# Shaping a minibinder against glutamate-rich protein GrpB

The starting design is an 88-residue helical minibinder that lays its second helix against a helix near the C-terminus of the target, bacterial glutamate-rich protein GrpB. Its short fifth helix and tail reach into a neighbouring patch.

Target sequence: MERMSLSRDPALFERAEAAFRREAARIRELLPDADVQHIGSTAVPGSRTKGDLDLQVRVPLERMAEAEAALERLYDENEGSGRTESFRSFKRDDADPPLGVQLTAIGSDMDFFARLRDALAADPQLRERYDALKLRFDGESMDEYREAKAAFFAEILGRGAN

Starting binder: MKTEEELIDLIIFFAKKFRDVDDKIAKMLYFWVIMQYVKKLGKKLGLDKEETKNLILKVMSGLISEEETEKLIKYFEKNPDLPPILKF

Backbone model:
Amino acid sequence: MERMSLSRDPALFERAEAAFRREAARIRELLPDADVQHIGSTAVPGSRTKGDLDLQVRVPLERMAEAEAALERLYDENEGSGRTESFRSFKRDDADPPLGVQLTAIGSDMDFFARLRDALAADPQLRERYDALKLRFDGESMDEYREAKAAFFAEILGRGAN
Amino acid sequence: MKTEEELIDLIIFFAKKFRDVDDKIAKMLYFWVIMQYVKKLGKKLGLDKEETKNLILKVMSGLISEEETEKLIKYFEKNPDLPPILKF
């Protein structure tokens, strides 16, 4: 059973930001017009994080196949991840930090990662709640953490729809 | 470990959240949470896989069609790593 371990160490955020700049440059060499976003917990300074890097690559729907082929040259397919005409997930577990890449069509239903980042960045109360949730499950079952996280993110996304 | 009563309360709570939210991804996440709690309840009650599926159908009755419920069950059976949103 996987146990959660989290930190607010500024060095983790600095390493993730440096890694983001390197990976974004690599992606932009292949996809010059792609919108490459730093997402996930390391994109929200002051939050608790494992230190993993998450990126979103946003392209027009008509360019998804080209973008998919480009990202396959750089990263591994994220097995078991959902896949649609507007979404594909990639990873590189042996990177430092480990990283994930979420390829999304601009304006599609799956184009929500930046929505979550911006909501957390704009609202200290939401950050506090998310950090409290992470700490509640620190050292506990990852399954229970994932359930609580899903409910919390659904609440955030539901506020944006209302 | 949650009791039967606690699981039932959670299932009802998240079914109401599913009902009241308009965002497609939020609905999908609430459904996934409901599915996890119904599976835990089914295990506690000694239900087999088909009986547990029927309980999910009953919980979702009046919220979405049986066809839509079965599509979501199949989606999450094929995608056990959860929707990518949980990468945050």
């Amino acid at each position: 059973m996987e146990r959660m371990s989290l930190s607010r160490d500024p060095a983790l955020f600095e390493r993730a930001e440096a890694a983001f700049r390197r990976e974004a440059a690599r992606i932009r060499e292949l996809l010059p017009d792609a919108d490459v976003q730093h997402i996930g917990s390391t994109a929200v300074p002051g939050s608790r994080t494992k230190g993993d890097l998450d990126l979103q690559v946003r392209v027009p729907l008509e360019r998804m196949a080209e973008a998919e082929a480009a990202l396959e040259r750089l990263y591994d397919e994220n097995e078991g991840s959902g896949r649609t005409e507007s979404f594909r997930s990639f990873k590189r577990d042996d990177a430092d930090p480990p990283l994930g890449v979420q390829l999304t069509a601009i304006g599609s239903d799956m184009d929500f990662f930046a929505r979550l980042r911006d909501a957390l960045a704009a609202d200290p109360q939401l950050r506090e709640r998310y950090d409290a949730l992470k700490l509640r499950f620190d050292g506990e079952s990852m399954d229970e953490y994932r359930e609580a996280k899903a409910a919390f993110f659904a609440e955030i996304l539901g506020r944006g729809a209302n | 470990m949650k009791t039967e009563e606690e699981l039932i309360d959670l299932i009802i709570f998240f079914a109401k959240k599913f009902r009241d939210v308009d965002d497609k991804i939020a609905k999908m996440l609430y459904f996934w949470v409901i599915m996890q709690y119904v599976k835990k309840l089914g295990k506690k009650l000694g239900l087999d896989k088909e009986e547990t599926k029927n309980l999910i159908l009953k919980v979702m009755s009046g919220l979405i069609s049986e066809e839509e419920t079965e599509k979501l069950i199949k989606y999450f059976e094929k995608n056990p790593d959860l929707p990518p949103i949980l990468k945050f």

On helix 2, the binder's Ile25, Ala26, Leu29, Tyr30, Trp32 and Val33 cover a largely hydrophobic surface that includes target Phe112, Ala150, Phe153, Ala154 and Leu157. Binder Asp23, Lys24 and Lys40 form salt bridges with target Arg115, Asp109 and Glu147, respectively. The binder's last residue, Phe88, nestles among target Leu116, Leu120 and Phe153.

All structures and changes in binding described here come from computation, without experimental confirmation. Each step makes two swaps in the binder and is compared with the incumbent, the best design so far.

## The tail and the hydrophobic face

Q: What happens with L29R and F88L?

A: The variant is predicted to bind far more weakly, and no reliable pose emerges. Binder Leu29 rests on target Phe153 and Ala154, an awkward place for a charge, while leucine at 88 offers less surface than the ring it replaces. Either swap could be responsible.

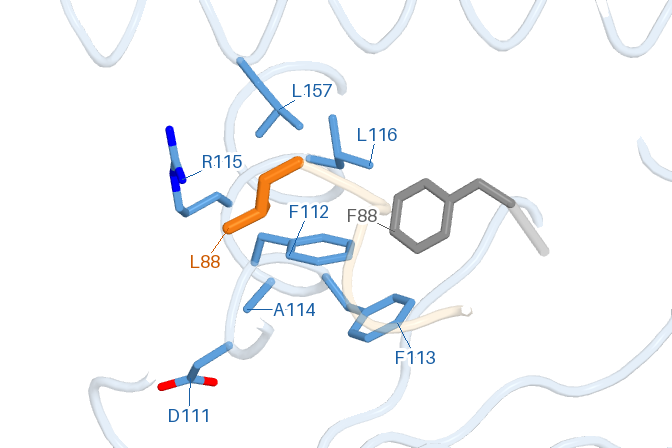
F88L overlaid on the incumbent's pose near target Phe112, Leu116 and Leu157, with the old side chain gray, the new one orange and the target blue. The close-ups each come from a single predicted structure, whose polar contacts are dashed; the discussion ignores those that don't recur across predictions.

Q: How do I85L and F88Y fare?

A: They are predicted to be tolerated, and the incumbent stays. Binder Leu85 meets the same target residues as isoleucine: Phe112, Leu116 and Phe153. Binder Tyr88 keeps target Gly40 and Leu116, but trades its other partners for Ile39, Asp54 and Phe113, hydrogen bonding to the last one's backbone. The terminal ring seems to have more than one workable seat.

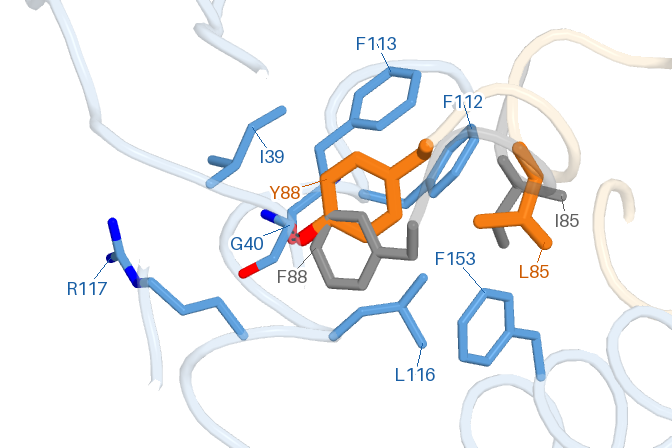
F88Y and I85L with target Ile39, Gly40, Phe113, Leu116 and Phe153.

Q: What about A26L with L86P?

A: This is a far poorer predicted binder, with no dependable pose. Binder Ala26 sits against target Ala154, where leucine may not fit. Binder Leu86 touches target Lys149 and Ala150 and hydrogen bonds to Lys149 through its backbone, an arrangement that rigid proline could distort.

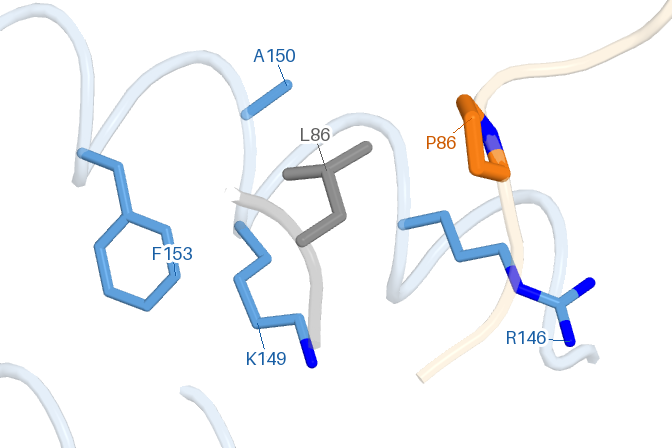
L86P overlaid on the incumbent's pose beside target Arg146, Lys149, Ala150 and Phe153.

Q: Do K40F and P84M make a difference?

A: Predicted binding is about the same, so neither is kept. Binder Phe40 leans on target Glu147 instead of forming a salt bridge, and Met84 has no steady partner where proline touched target Phe87. Neither original contact looks essential.

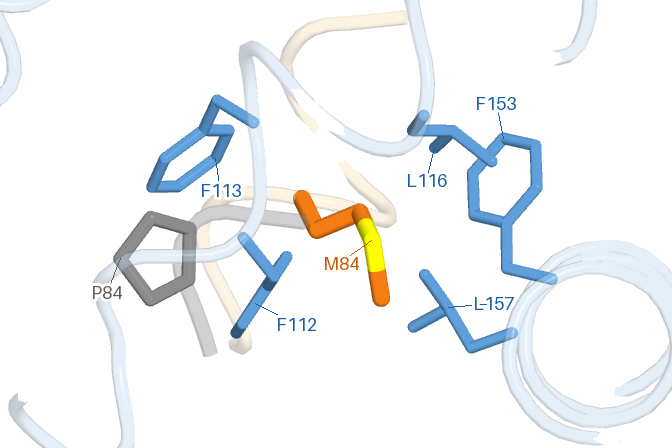
P84M, with the old binder overlaid on the new pose, near target Phe112, Phe113 and Leu116.

Q: What follows from L29K and L86I?

A: The pair is predicted to be severely damaging, and the binder cannot be placed with confidence. As in the first step, a positive charge replaces the leucine facing target Phe153 and Ala154, which makes binder position 29 a suspect. Isoleucine's branching could also disturb the tail near target Lys149.

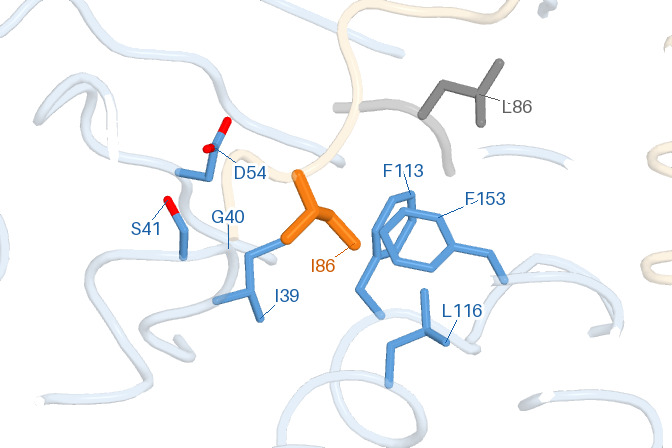
L86I overlaid on the incumbent's pose, with target Ile39, Gly40, Phe113 and Phe153.

## Along helix 2

Q: Where do L29Y and D81M lead?

A: They are predicted to be neutral and are left behind. Binder Tyr29 retains target Phe153 and Ala154 and adds Phe112 and Leu157, so there appears to be room for a ring. Binder Met81 only grazes the target, as aspartate did. Lost contacts, from binder Leu82 to target Arg146 and binder Phe88 to target Leu120, may offset the wider coverage.

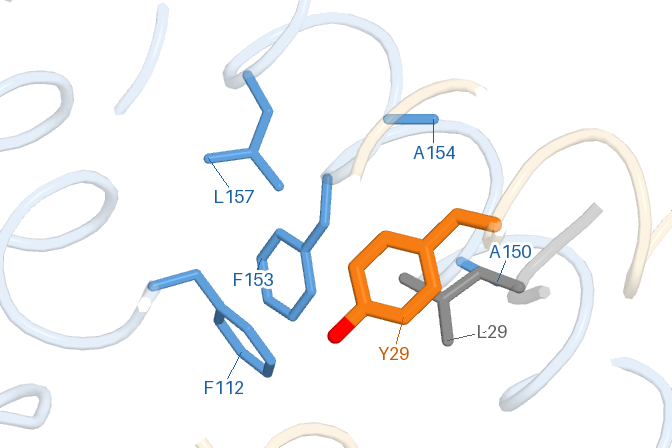
L29Y among target Phe112, Ala150, Phe153, Ala154 and Leu157.

Q: What do Y37R and N79Q do?

A: Expected binding hardly moves, and the incumbent holds. Where tyrosine scarcely reached the target, binder Arg37 forms salt bridges with target Glu144 and Glu147, and binder Lys40 also picks up Glu144. Binder Gln79 touches target Gly82 without asparagine's hydrogen bond. The new charge pairs may earn little because they compete with water.

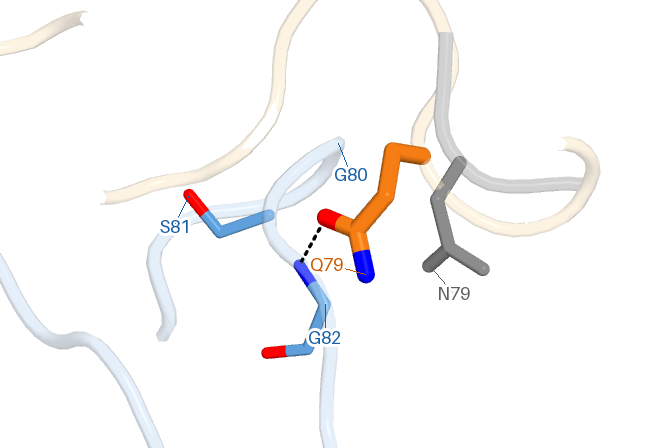
N79Q beside target Gly80, Ser81 and Gly82.

Q: And A26F with W32N?

A: The result is expected to be a much weaker binder, with no trustworthy pose. Phenylalanine at 26 may crowd target Ala154, while small, polar asparagine is unlikely to replace binder Trp32's broad cover of target Arg146, Glu147 and Ala150. Their effects cannot be separated.

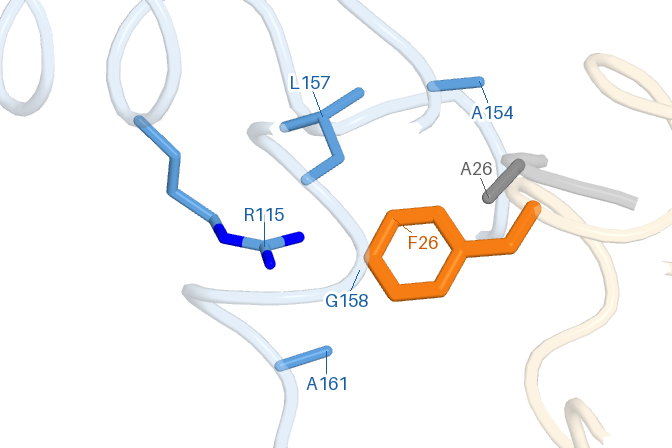
A26F near target Arg115, Ala154, Leu157 and Gly158.

Q: How does the design respond to Y30R and K87I?

A: It is predicted to bind far more weakly. Binder Arg30 still touches target Ala154, but hydrogen bonds to the backbone of Ala154 and Leu157 instead of Glu155. Binder Ile87 finds target Phe113, where lysine made only glancing contacts. The pose moves, parting binder Asp23 and Ile25 from target Leu157 and binder Ala26 from target Ala154. That lost packing plausibly outweighs the additions.

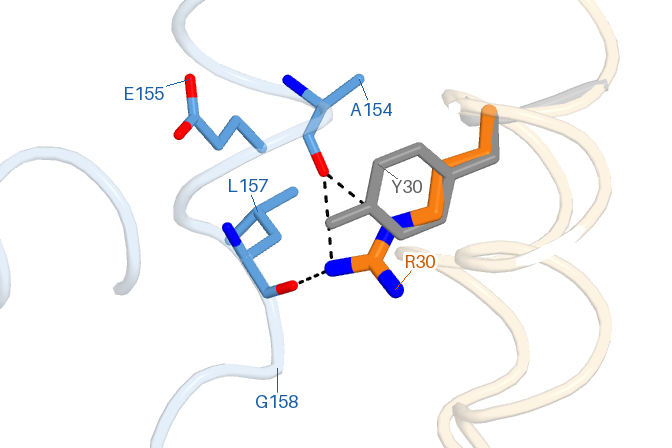
Y30R, with the old binder overlaid on the new pose, beside target Ala154, Glu155 and Leu157.

Q: What is the effect of Y30F and D81N?

A: They are predicted to be tolerated, without displacing the incumbent. Binder Phe30 lies against target Ala154 and Glu155 but lacks tyrosine's hydrogen bond, suggesting that the ring matters more than the hydroxyl. Binder Asn81 gains a hydrogen bond to the backbone of target Gly80, which aspartate only brushed.

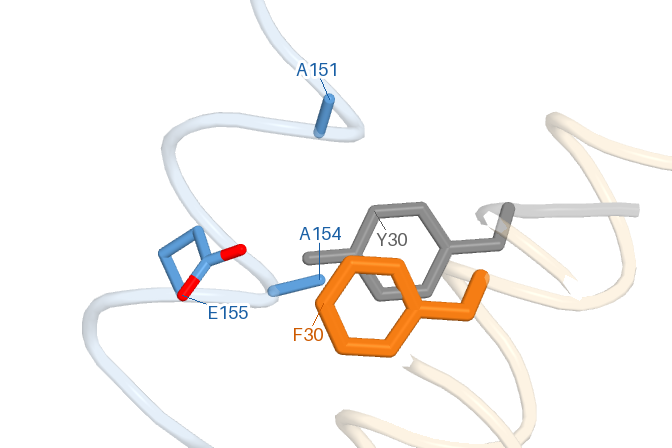
Y30F with target Ala151, Ala154 and Glu155.

Q: What comes of F14Y and Q36G?

A: Predicted binding is essentially unchanged, and the swaps are dropped. On helix 1, binder Tyr14 touches target Ala151 just as phenylalanine did. Glycine at 36 gives up glutamine's contact with target Glu147, so that contact appears dispensable.

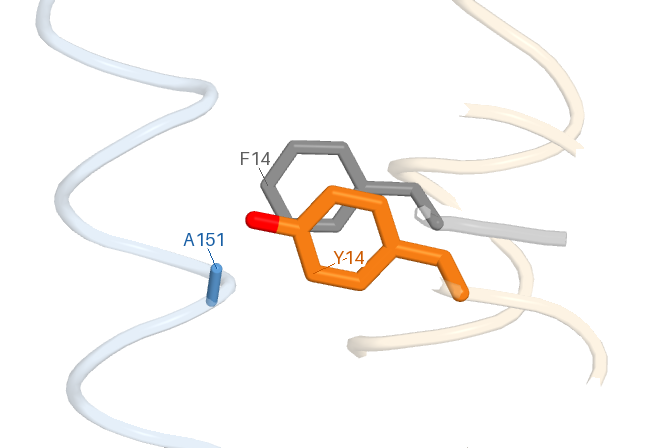
F14Y next to target Ala151.

Q: How do L29W and W32K turn out?

A: They give a much poorer predicted binder. Binder Trp29 spreads beyond target Phe153 and Ala154 to Phe112, Ala150 and Leu157, but Lys32 holds none of the old tryptophan's contacts. The binder shifts, and its Lys24 loses the salt bridge to target Asp109. Both replacements of Trp32 accompany large predicted losses, which suggests it is an anchor, though the bulk at 29 may contribute here.

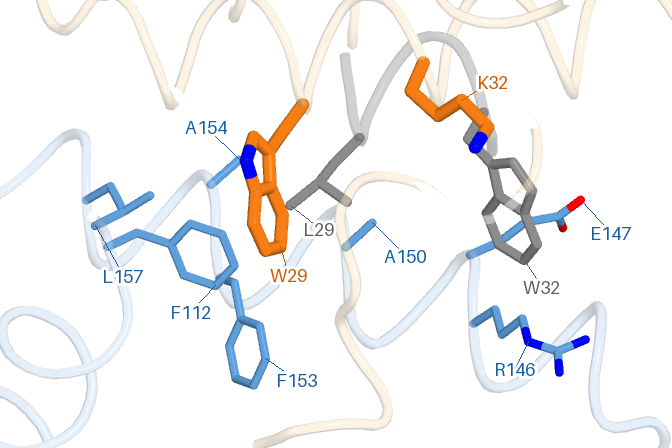
L29W and W32K with target Phe112, Arg146, Glu147, Ala150 and Phe153.

## Helix 5 and the start of helix 2

Q: What do V21T and P84K change?

A: The pair is predicted to be neutral, so the starting design remains the incumbent. Binder Thr21 loosens valine's contact with target Gly158. Binder Lys84 lies against target Arg146 rather than Phe87, while binder Ile85 leaves target Phe112 and Leu116 for Phe87. Helix 5 seems able to rearrange at little cost.

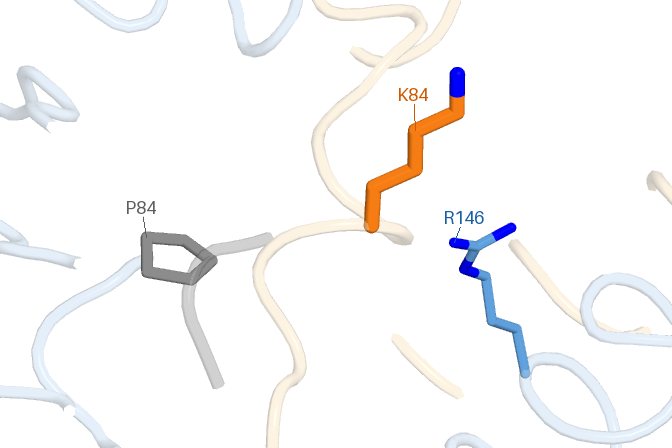
P84K, with the old binder overlaid on the new pose, beside target Arg146.

Q: What happens when D81N is paired with L86F?

A: This variant is predicted to bind more tightly and becomes the incumbent. Binder Asn81 hydrogen bonds to the backbone of target Gly80 and touches Ser81, a good use for an amide that can donate where aspartate cannot. Binder Phe86 trades leucine's contacts with target Lys149 and Ala150 for Arg146, whose long side chain can support a ring. Binder Tyr75 and Leu82 also reach target Met110. D81N brought no predicted gain alongside Y30F, which hints at a role for Phe86, but neither swap is tested alone.

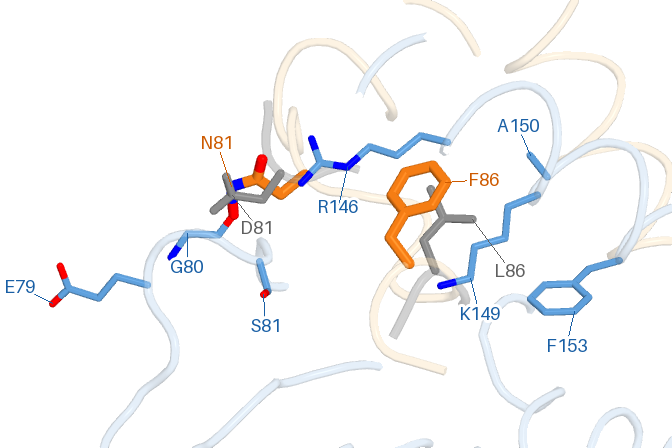
L86F and D81N with target Gly80, Ser81, Arg146 and Lys149.

Q: On this background, how do D23S and Y30I fare?

A: The design is expected to be a weaker binder, and both are discarded. Binder Ser23 loses the salt bridge to target Arg115 and only skims Leu157. Binder Ile30 keeps target Ala154 but has neither the ring nor the hydrogen bond to Glu155. Binder Tyr75 and Leu82 also let go of target Met110. Any of these losses could matter.

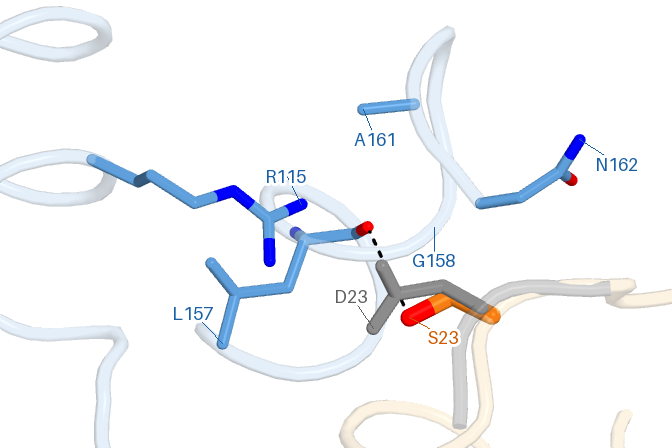
D23S near target Arg115, Leu157 and Gly158.

Q: What about L29I with Y30K?

A: They are predicted to be very damaging, and the incumbent stands. Binder Ile29 touches target Ala150 and Ala154 but no longer Phe153. Binder Lys30 keeps only target Ala154, and binder Asp23 and Ile25 come away from target Leu157. The same separation appeared with Arg30, so a positive residue at 30 may unsettle this end of the helix, although isoleucine's shape could share the blame.

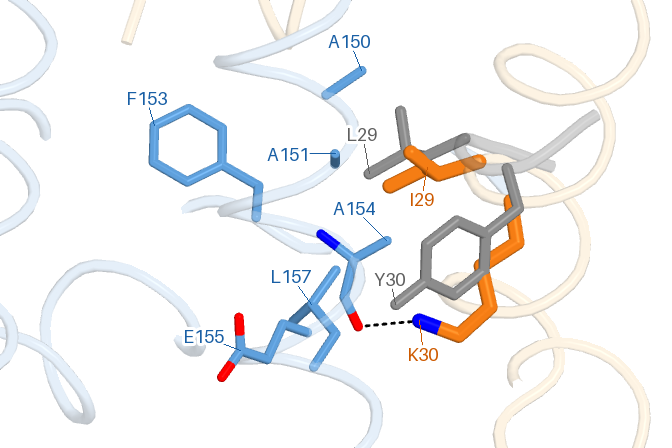
L29I and Y30K with target Ala150, Phe153, Ala154, Glu155 and Leu157.

Q: How do P84K and I85S play out?

A: They are predicted to be advantageous, and both are kept. Binder Pro84, which in the incumbent touches target Phe87, Met110, Phe112 and Phe113, becomes a lysine that hardly meets the target. Binder position 85 leaves target Phe112 and Phe153, and its new serine hydrogen bonds to target Ser81 and rests on Phe87. Binder Tyr75 gains target Asp109, and binder Asn79 gains target Thr84. Helix 5 may be settling better against this polar target loop. P84K was predicted to be neutral in another pairing and background, so the credit stays shared.

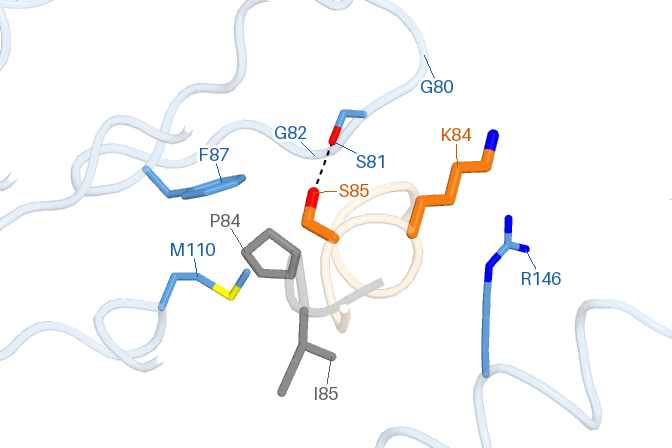
I85S and P84K, with the old binder overlaid on the new pose, near target Ser81, Phe87 and Arg146.

## The whole interface

The best design carries D81N, P84K, I85S and L86F. It is a far better predicted binder than the start, with a confidently modelled interface.

Final binder: MKTEEELIDLIIFFAKKFRDVDDKIAKMLYFWVIMQYVKKLGKKLGLDKEETKNLILKVMSGLISEEETEKLIKYFEKNPNLPKSFKF

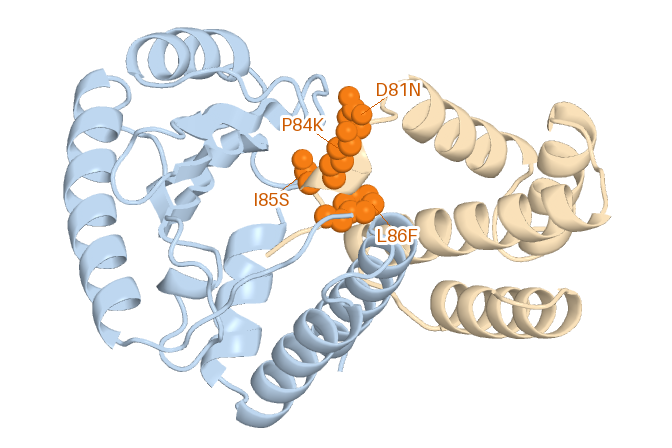
The final complex, with the target pale blue, the binder pale orange and side chains that differ from the start as orange spheres.

Because swaps come in pairs, lessons about single positions are inferences. The predictions favor keeping helix 2's hydrophobic face: Ile25 against target Phe112 and Leu157, a small residue at 26 against target Ala154, leucine or tyrosine at 29 over target Phe153, an aromatic ring at 30, and tryptophan at 32 across target Arg146, Glu147 and Ala150. Binder Asp23 is worth retaining opposite target Arg115, whereas extra salt bridges to target Glu144 and Glu147 bring no evident predicted gain.

At the other end, the predictions favor Asn81 and Ser85 as hydrogen-bonding partners for the target loop around Ser81, together with Lys84 and Phe86. In the final model, binder Phe86 rests on target Met110 and hydrogen bonds through its backbone to target Lys149. Binder position 88 suits an aromatic ring, with phenylalanine lodged among target Leu116, Leu120 and Phe153.

The changes to avoid are those that accompany large predicted losses: bulk at binder position 26, positive charge at 29 or 30, polar replacements for Trp32 and, less certainly, proline or isoleucine at 86 and leucine at 88.